The target is a DUF2850 domain-containing protein from Vibrio, and the sequence may cover only one of its domains.

Target sequence: MVHKSSALRSSRSRFLFVIPLAIVCVFGYFHQQSVDPRKVYGVWVEVDAPPYQSDTLELSSSGVVINNRLVSTSFEFDGKQVTIITGEGATVYVVTGPFDSPRLKRIVPVSPIKQFAKIMM

Starting nanobody: QVQLVETGGGSVQAGDSLTLSCAASERGVFDRAMGWYRQVPGKEREPVAALFVILGSTNYADSVEGRFTISRDNAKNTMYLRMSSLKPEDTAVYYCAAAAKTSDGRYYLYWGQGTQVTVSS

Computed backbone of the complex, before any changes:
């Protein structure tokens, strides 16, 4: 009887498991770097707003400030979107624009339209 | 018109300490967010340290963390950067900056003129 077990495929079978595991570990490391919330820390100022109606948004490790008022002690960042949950519900922004001139565009709620530009680190 | 004036720059030896000061021409300039930036000729201006008043948080560039300290004295209308364990790599023009409102109700980042820090080995 031919008894060719896959368990007897020596180093080639072990390479098939080691290579996928190494790829998963490298992917996991870069994923963690891509979701670092430090990318969005700073002071953000509303663009295209009427005078005296321009909001500010401050994001830091200590929380979220809107118009000089602490509204949350944290926010979520998934590498693309900033989510702020308060007693009034969730507000979501997408990070857009070039790397050296990023924007936060509000997508929840979608109306009224709000965008912010970073003015300070 | 808001003006920021840096003082305290100069030439020192590696391992020395130096404190920079930034005086504002008006009160209220250091009430929201302020920081220090530096620029080496041929490179872009980079953030060094920031102080966010409402959250009471600070942020530092990785290259200076543990060696530099940002602070303010609101009674003297002055912000500081205490630099210790200075390295030749810290040689740059240092600029102070503060986020304050313009006459149209928008926040704007105001800048000082810069002060040279030179660290010799």
């Amino acid at each position: 009887m031919v008894h060719k077990s896959s368990a007897l495929r020596s180093s080639r079978s072990r390479f098939l498991f080691v290579i996928p595991l190494a790829i998963v570990c490298v992917f996991g490391y870069f994923h963690q770097q891509s979701v670092d919330p430090r990318k969005v820390y700073g002071v953000w100022v509303e663009v295209d707003a009427p005078p005296y109606q321009s909001d500010t948004l401050e994001l830091s490790s200590s929380g979220v400030v809107i118009n000089n008022r602490l509204v949350s002690t944290s926010f979520e960042f998934d590498g693309k979107q900033v989510t702020i949950i308060t007693g009034e519900g969730a507000t979501v922004y997408v990070v857009t624009g070039p790397f050296d001139s990023p924007r936060l565009k509000r997508i929840v709620p979608v109306s009224p339209i709000k965008q912010f530009a970073k003015i300070m680190m | 018109q808001v003006q920021l004036v840096e003082t305290g720059g100069g030439s020192v030896q590696a391992g020395d300490s130096l404190t920079l000061s930034c005086a504002a021409s008006e009160r209220g300039v250091f009430d929201r967010a302020m920081g220090w930036y530096r620029q080496v000729p041929g490179k872009e201006r980079e953030p060094v340290a920031a102080l966010f008043v409402i959250l009471g948080s600070t942020n530092y560039a990785d290259s200076v963390e543990g060696r530099f300290t940002i602070s303010r004295d609101n009674a003297k209308n002055t912000m500081y950067l205490r630099m210790s364990s200075l390295k030749p790599e810290d040689t740059a023009v240092y600029y102070c900056a503060a986020a304050a409102k313009t006459s149209d109700g928008r926040y704007y980042l105001y800048w000082g003129q810069g002060t040279q820090v030179t660290v010799s080995s």

The site is mostly strands and loops, where hydrophobic target residues (V43, V65, I119, M120, M121) mix with polar ones (T56, E58, N68). Numbering is sequential along each chain. All structures and binding effects here come from computation, not experiment. Each mutant is built on the baseline, the best design so far, and compared with it.

## Mutant 1

The binder's CDR2 takes I to P at position 54 and L to I at position 55. I54 rests on target V65 and N68, and L55 on target S62, G63, V65 and L70. Predicted affinity falls sharply, and the complex cannot be modelled reliably. Proline restricts the backbone and may distort the loop.

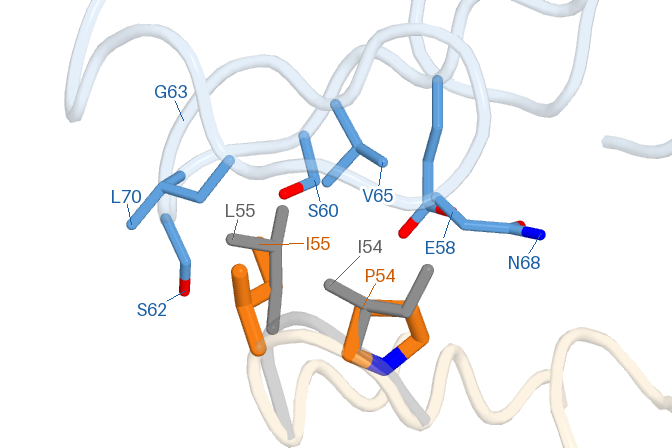
I54P and L55I laid onto the baseline pose near target V65, N68 and L70, with old side chains gray, new ones orange and target residues blue. In every panel, a dashed line is a polar contact in that particular model; the discussion ignores those that don't recur across predictions.

## Mutant 2

The mutations are M to V at position 34 (CDR1) and D to G at position 104 (CDR3). M34 grazes target M120, while D104 forms a backbone hydrogen bond with target Y52. Predicted binding is stronger, making this the baseline. V34 remains peripheral, and G104 only brushes target P51 and Y52. Glycine may let CDR3 settle more comfortably, though neither mutation is tested alone.

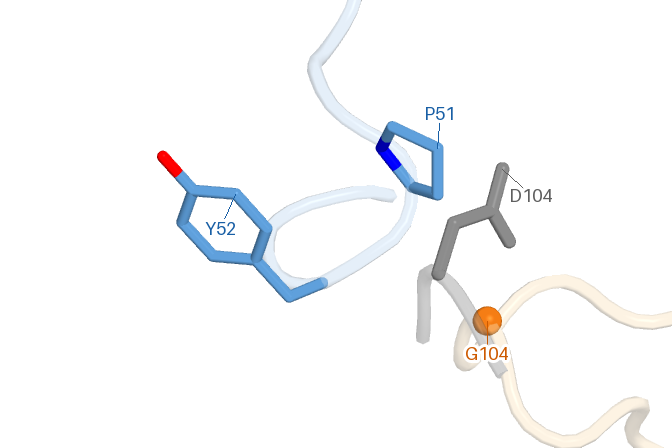
D104G beside target P51 and Y52.

## Mutant 3

This mutant pairs A to Q at position 33 (CDR1) with N to W at position 59 (CDR2). A33 lies against target M120, and N59 against target Y41. It comes out far behind in the prediction, with no dependable placement. This baseline may lack room for the larger side chains.

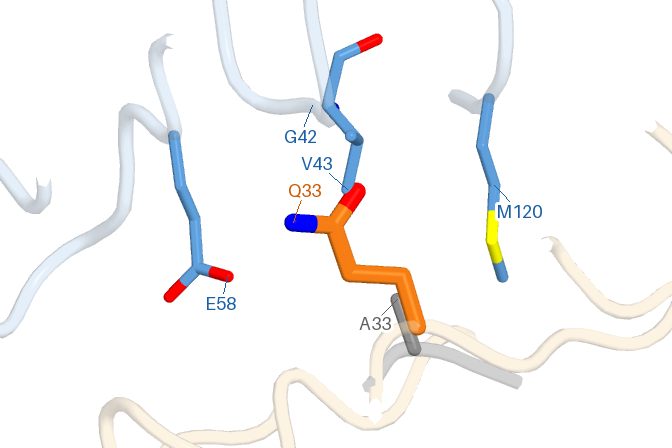
A33Q laid onto the baseline pose near target V43, E58 and M120.

## Mutant 4

N to W at position 59 returns, with S to R at position 103 in CDR3. N59 touches target Y41, and S103 now has no lasting partner. The pair is expected to hurt. W59 lies on target Y41 and M121, while R103 finds no partner either, so the contacts do not explain the loss.

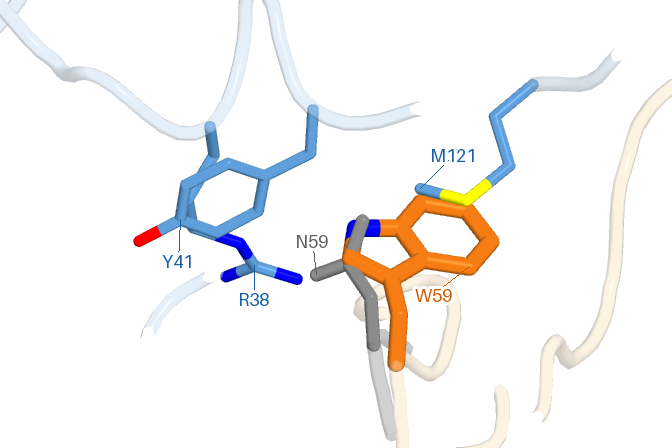
N59W with target R38, Y41 and M121.

## Mutant 5

CDR3 receives Y to S at position 108 and L to A at position 109. Y108 skims target I119, and L109 sits on target M120. The mutations are predicted to be tolerated, with about the same binding, and the baseline stays. S108 still skims I119, A109 leans on it, and binder R106 gains target V45. These new contacts may offset the lost bulk.

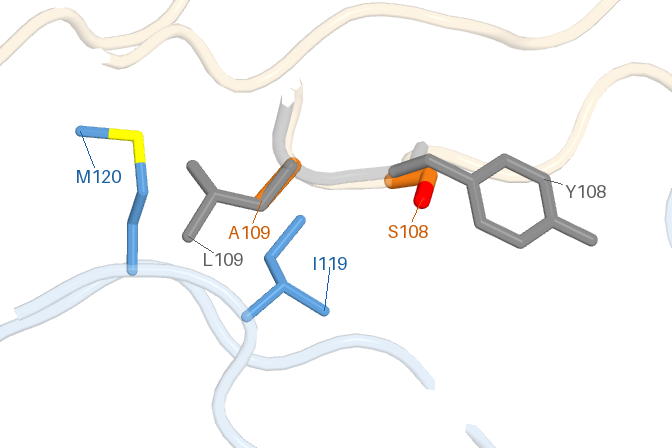
Y108S and L109A next to target I119 and M120.

## Mutant 6

Here the mutations are V to I at position 34 and F to L at position 52 (CDR2). V34 grazes target M120, while F52 covers target G42, V43, E58 and S60. Predicted binding is much weaker. I34 stays peripheral and L52 hardly reaches that patch. Binder L55 and N59 also lose target L70 and Y41. A flat ring probably covers the strand surface better than a branched chain.

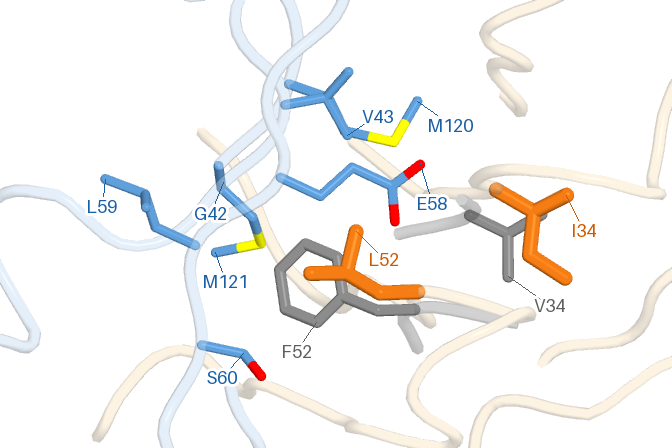
V34I and F52L with target G42, V43, E58, S60 and M120.

## Mutant 7

This mutant combines I to M at position 54, T to Y at position 58, G to V at position 104 and L to I at position 109. I54 contacts target V65 and N68, and L109 target M120. Binder T58 lightly meets target S61, as G104 does target P51 and Y52. Predicted affinity falls steeply. No trustworthy complex emerges, and the cause cannot be traced to one mutation.

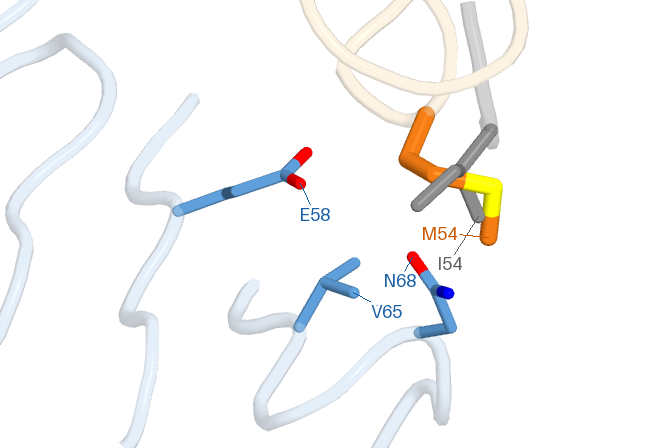
I54M near target E58, V65 and N68.

## Mutant 8

The binder takes F to W at position 52 and R to Y at position 106 (CDR3). F52 covers the patch around target V43. R106 lies on target P51 and hydrogen bonds to target S54 and the backbone of E46 and A49. The pair is predicted to be very damaging, leaving the binding mode uncertain. Tryptophan may be too large, and tyrosine is unlikely to reproduce arginine's spread of hydrogen bonds.

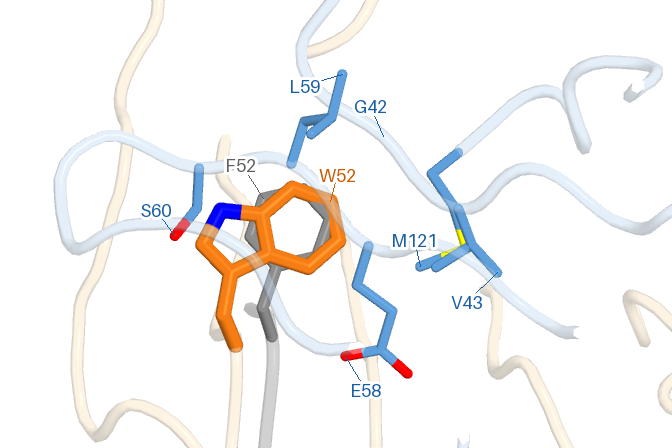
F52W near target G42, V43, E58 and S60.

## Mutant 9

V to A at position 34 accompanies Y to F at position 108. The old residues only brush target M120 and I119, respectively. This mutant comes out well behind in the prediction. The new residues are equally peripheral, yet binder P47 loses target M121 and binder L55 loses target L70. The effect is probably indirect, perhaps through the nanobody's internal packing.

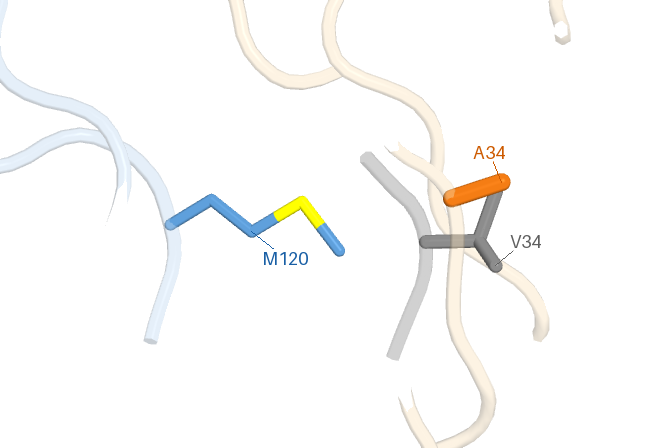
V34A beside target M120.

## Mutant 10

The mutations are A to F at position 33 and Y to F at position 107 (CDR3). A33 touches target M120, and Y107 rests on target T56. They are expected to hurt badly, and no reliable complex is found. A rigid ring at 33 may crowd the interface, or the hydroxyl at 107 may be missed.

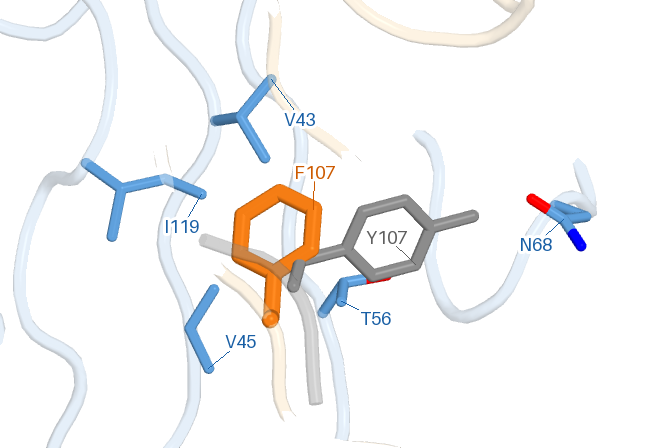
Y107F laid onto the baseline pose near target V45, T56 and N68.

## Mutant 11

CDR1 takes R to K at position 32 and A to T at position 33. R32 hydrogen bonds to target T56 and N68 and forms a salt bridge with target E58. A33 touches target M120. Predicted affinity drops a long way. K32 merely leans on N68, while T33 contacts target V43 and M120 and hydrogen bonds to E58. Binder F52 loses V43 and E58, suggesting that the new CDR1 contacts come at CDR2's expense.

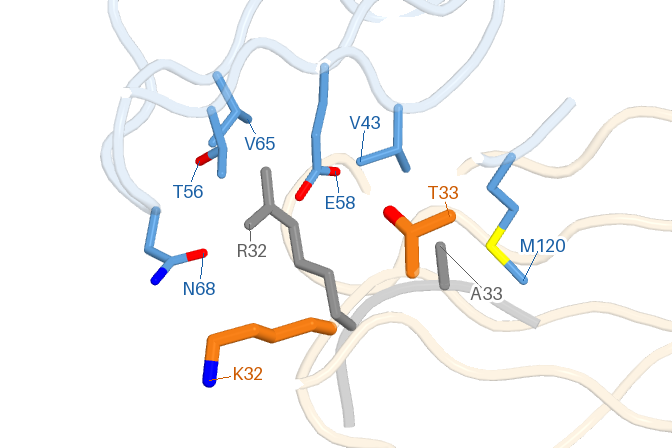
R32K and A33T among target V43, T56, E58, N68 and M120.

## Mutant 12

R to Y at position 32 comes with Y to S at position 107. R32 makes polar contacts with target T56, E58 and N68, and Y107 rests on T56. Predicted binding is weaker. Y32 lies across target V43, T56 and N68, S107 hydrogen bonds to T56, and binder F52 loses V43. The new packing apparently fails to repay the lost contacts.

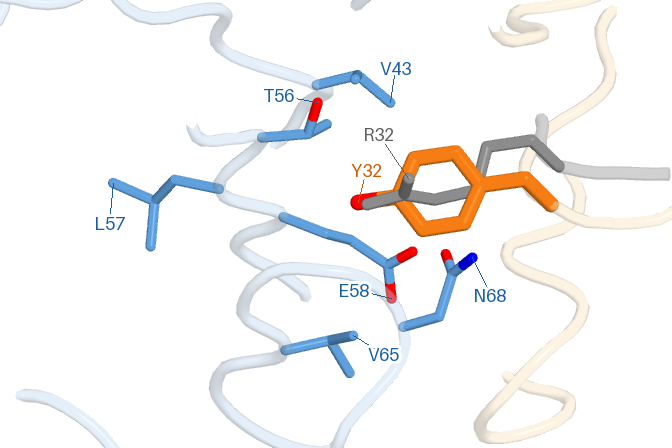
R32Y with target V43, T56, E58 and N68.

## Mutant 13

The mutations are R to N at position 32, F to N at position 52, A to Y at position 97 and G to W at position 105. R32 and F52 both engage target E58 and its surroundings. In CDR3, A97 grazes target M120 and G105 target P51. The combination is predicted to be severely damaging, with no credible placement. Shortening central side chains and adding bulk to CDR3 could each contribute.

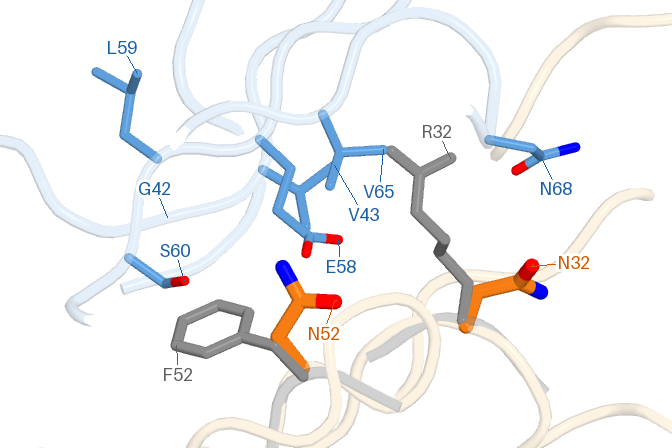
R32N and F52N laid onto the baseline pose near target V43, E58 and N68.

## Mutant 14

R to Y at position 106 is now paired with L to D at position 109. R106 engages target E46, A49, P51 and S54, and L109 sits on target M120. Predicted affinity falls heavily, and the modelled complex is unreliable. Besides the likely loss of arginine's hydrogen bonds, a charge probably suits the hydrophobic surface facing 109 poorly.

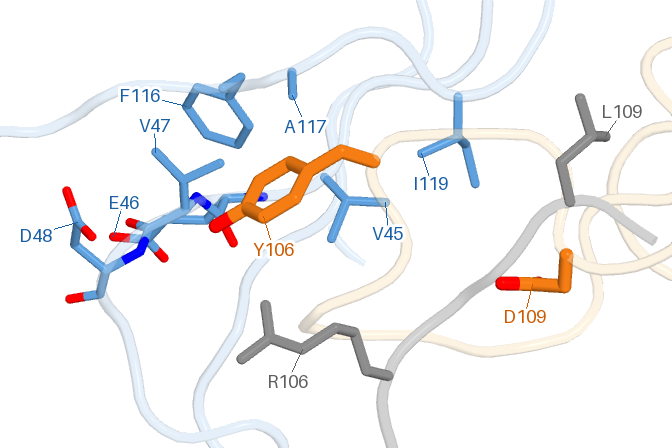
R106Y and L109D laid onto the baseline pose near target V45, E46 and I119.

## Mutant 15

This mutant carries L to A at position 55, A to G at position 100, S to R at position 103 and Y to S at position 108. L55 contacts target S62, V65 and L70. In CDR3, A100 and S103 have no lasting partners, and Y108 skims target I119. It comes out ahead in the prediction and becomes the baseline.

A55 keeps only S62, while G100, R103 and S108 remain marginal to the interface. Binder Y107 gains target V45 and a hydrogen bond to target N68. Binder R32 gives up its bonds to target T56 and E58, and binder A33 eases off target M120. Smaller side chains may let the nanobody reseat, but no single mutation can take credit.

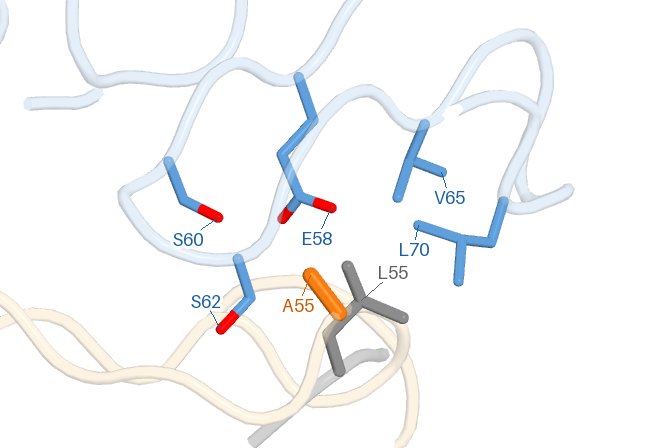
L55A near target S62, V65 and L70.

## Mutant 16

A to Q at position 33 and N to W at position 59 are applied to the new baseline. A33 now just brushes target V43, E58 and M120. N59 touches target Y41 and hydrogen bonds to the backbone of target M121. The pair is predicted to be advantageous and is kept.

Q33 fits against V43 and E58 and hydrogen bonds to E58 and target N68. W59 and binder A50 close on M121, although binder E65 loses its salt bridge with target R38. The same pair fared far worse in mutant 3, so the reseating has plausibly made room for it and freed E58 for the glutamine's amide.

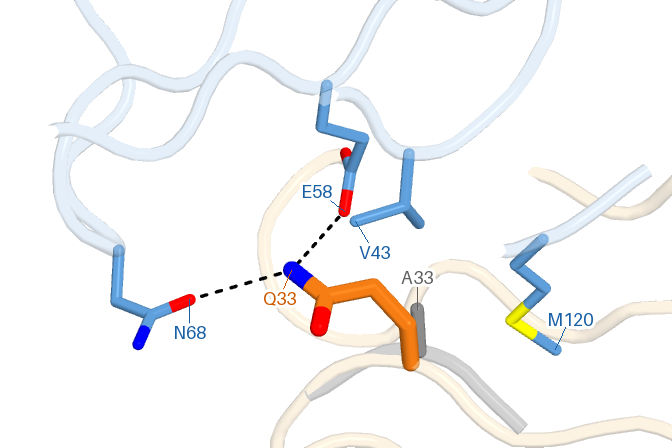
A33Q among target V43, E58, N68 and M120.

## What the predictions favor

Mutant 16 is the best design, with much stronger predicted binding than the start and a confidently modelled interface. It accumulates the mutations of mutants 2, 15 and 16.

Final nanobody: QVQLVETGGGSVQAGDSLTLSCAASERGVFDRQVGWYRQVPGKEREPVAALFVIAGSTWYADSVEGRFTISRDNAKNTMYLRMSSLKPEDTAVYYCAAAGKTRGGRYSLYWGQGTQVTVSS

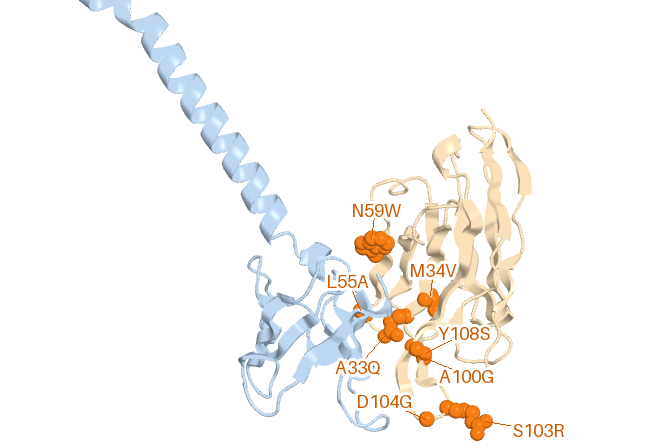
The final complex, with the target pale blue, the binder pale orange and side chains that differ from the start as orange spheres.

The predictions favor polar partners for target E58 and N68, supplied by binder Q33 and Y107, with hydrophobic packing around them. Binder F52 lays a ring over target E58, S60 and M121, I54 covers target V65, and Y107 spans target V45, T56 and I119. Binder P47, A50 and W59 surround target M121, whose backbone hydrogen bonds to binder Y37. At the edges, binder L109 covers target I119 and M120, and acidic binder D62 pairs with target R38.

Small residues at binder positions 55, 100, 104 and 108 accompany the predicted gains, though always in combination. Every mutant replacing binder R32, F52, I54 or R106 comes out behind, so these are best retained, even though R32's salt bridge appears dispensable. The predictions also caution against a ring at binder position 33 or a charge at 109. Q33 and W59 are favored only in the reseated design, so their value appears to depend on the rest of the interface.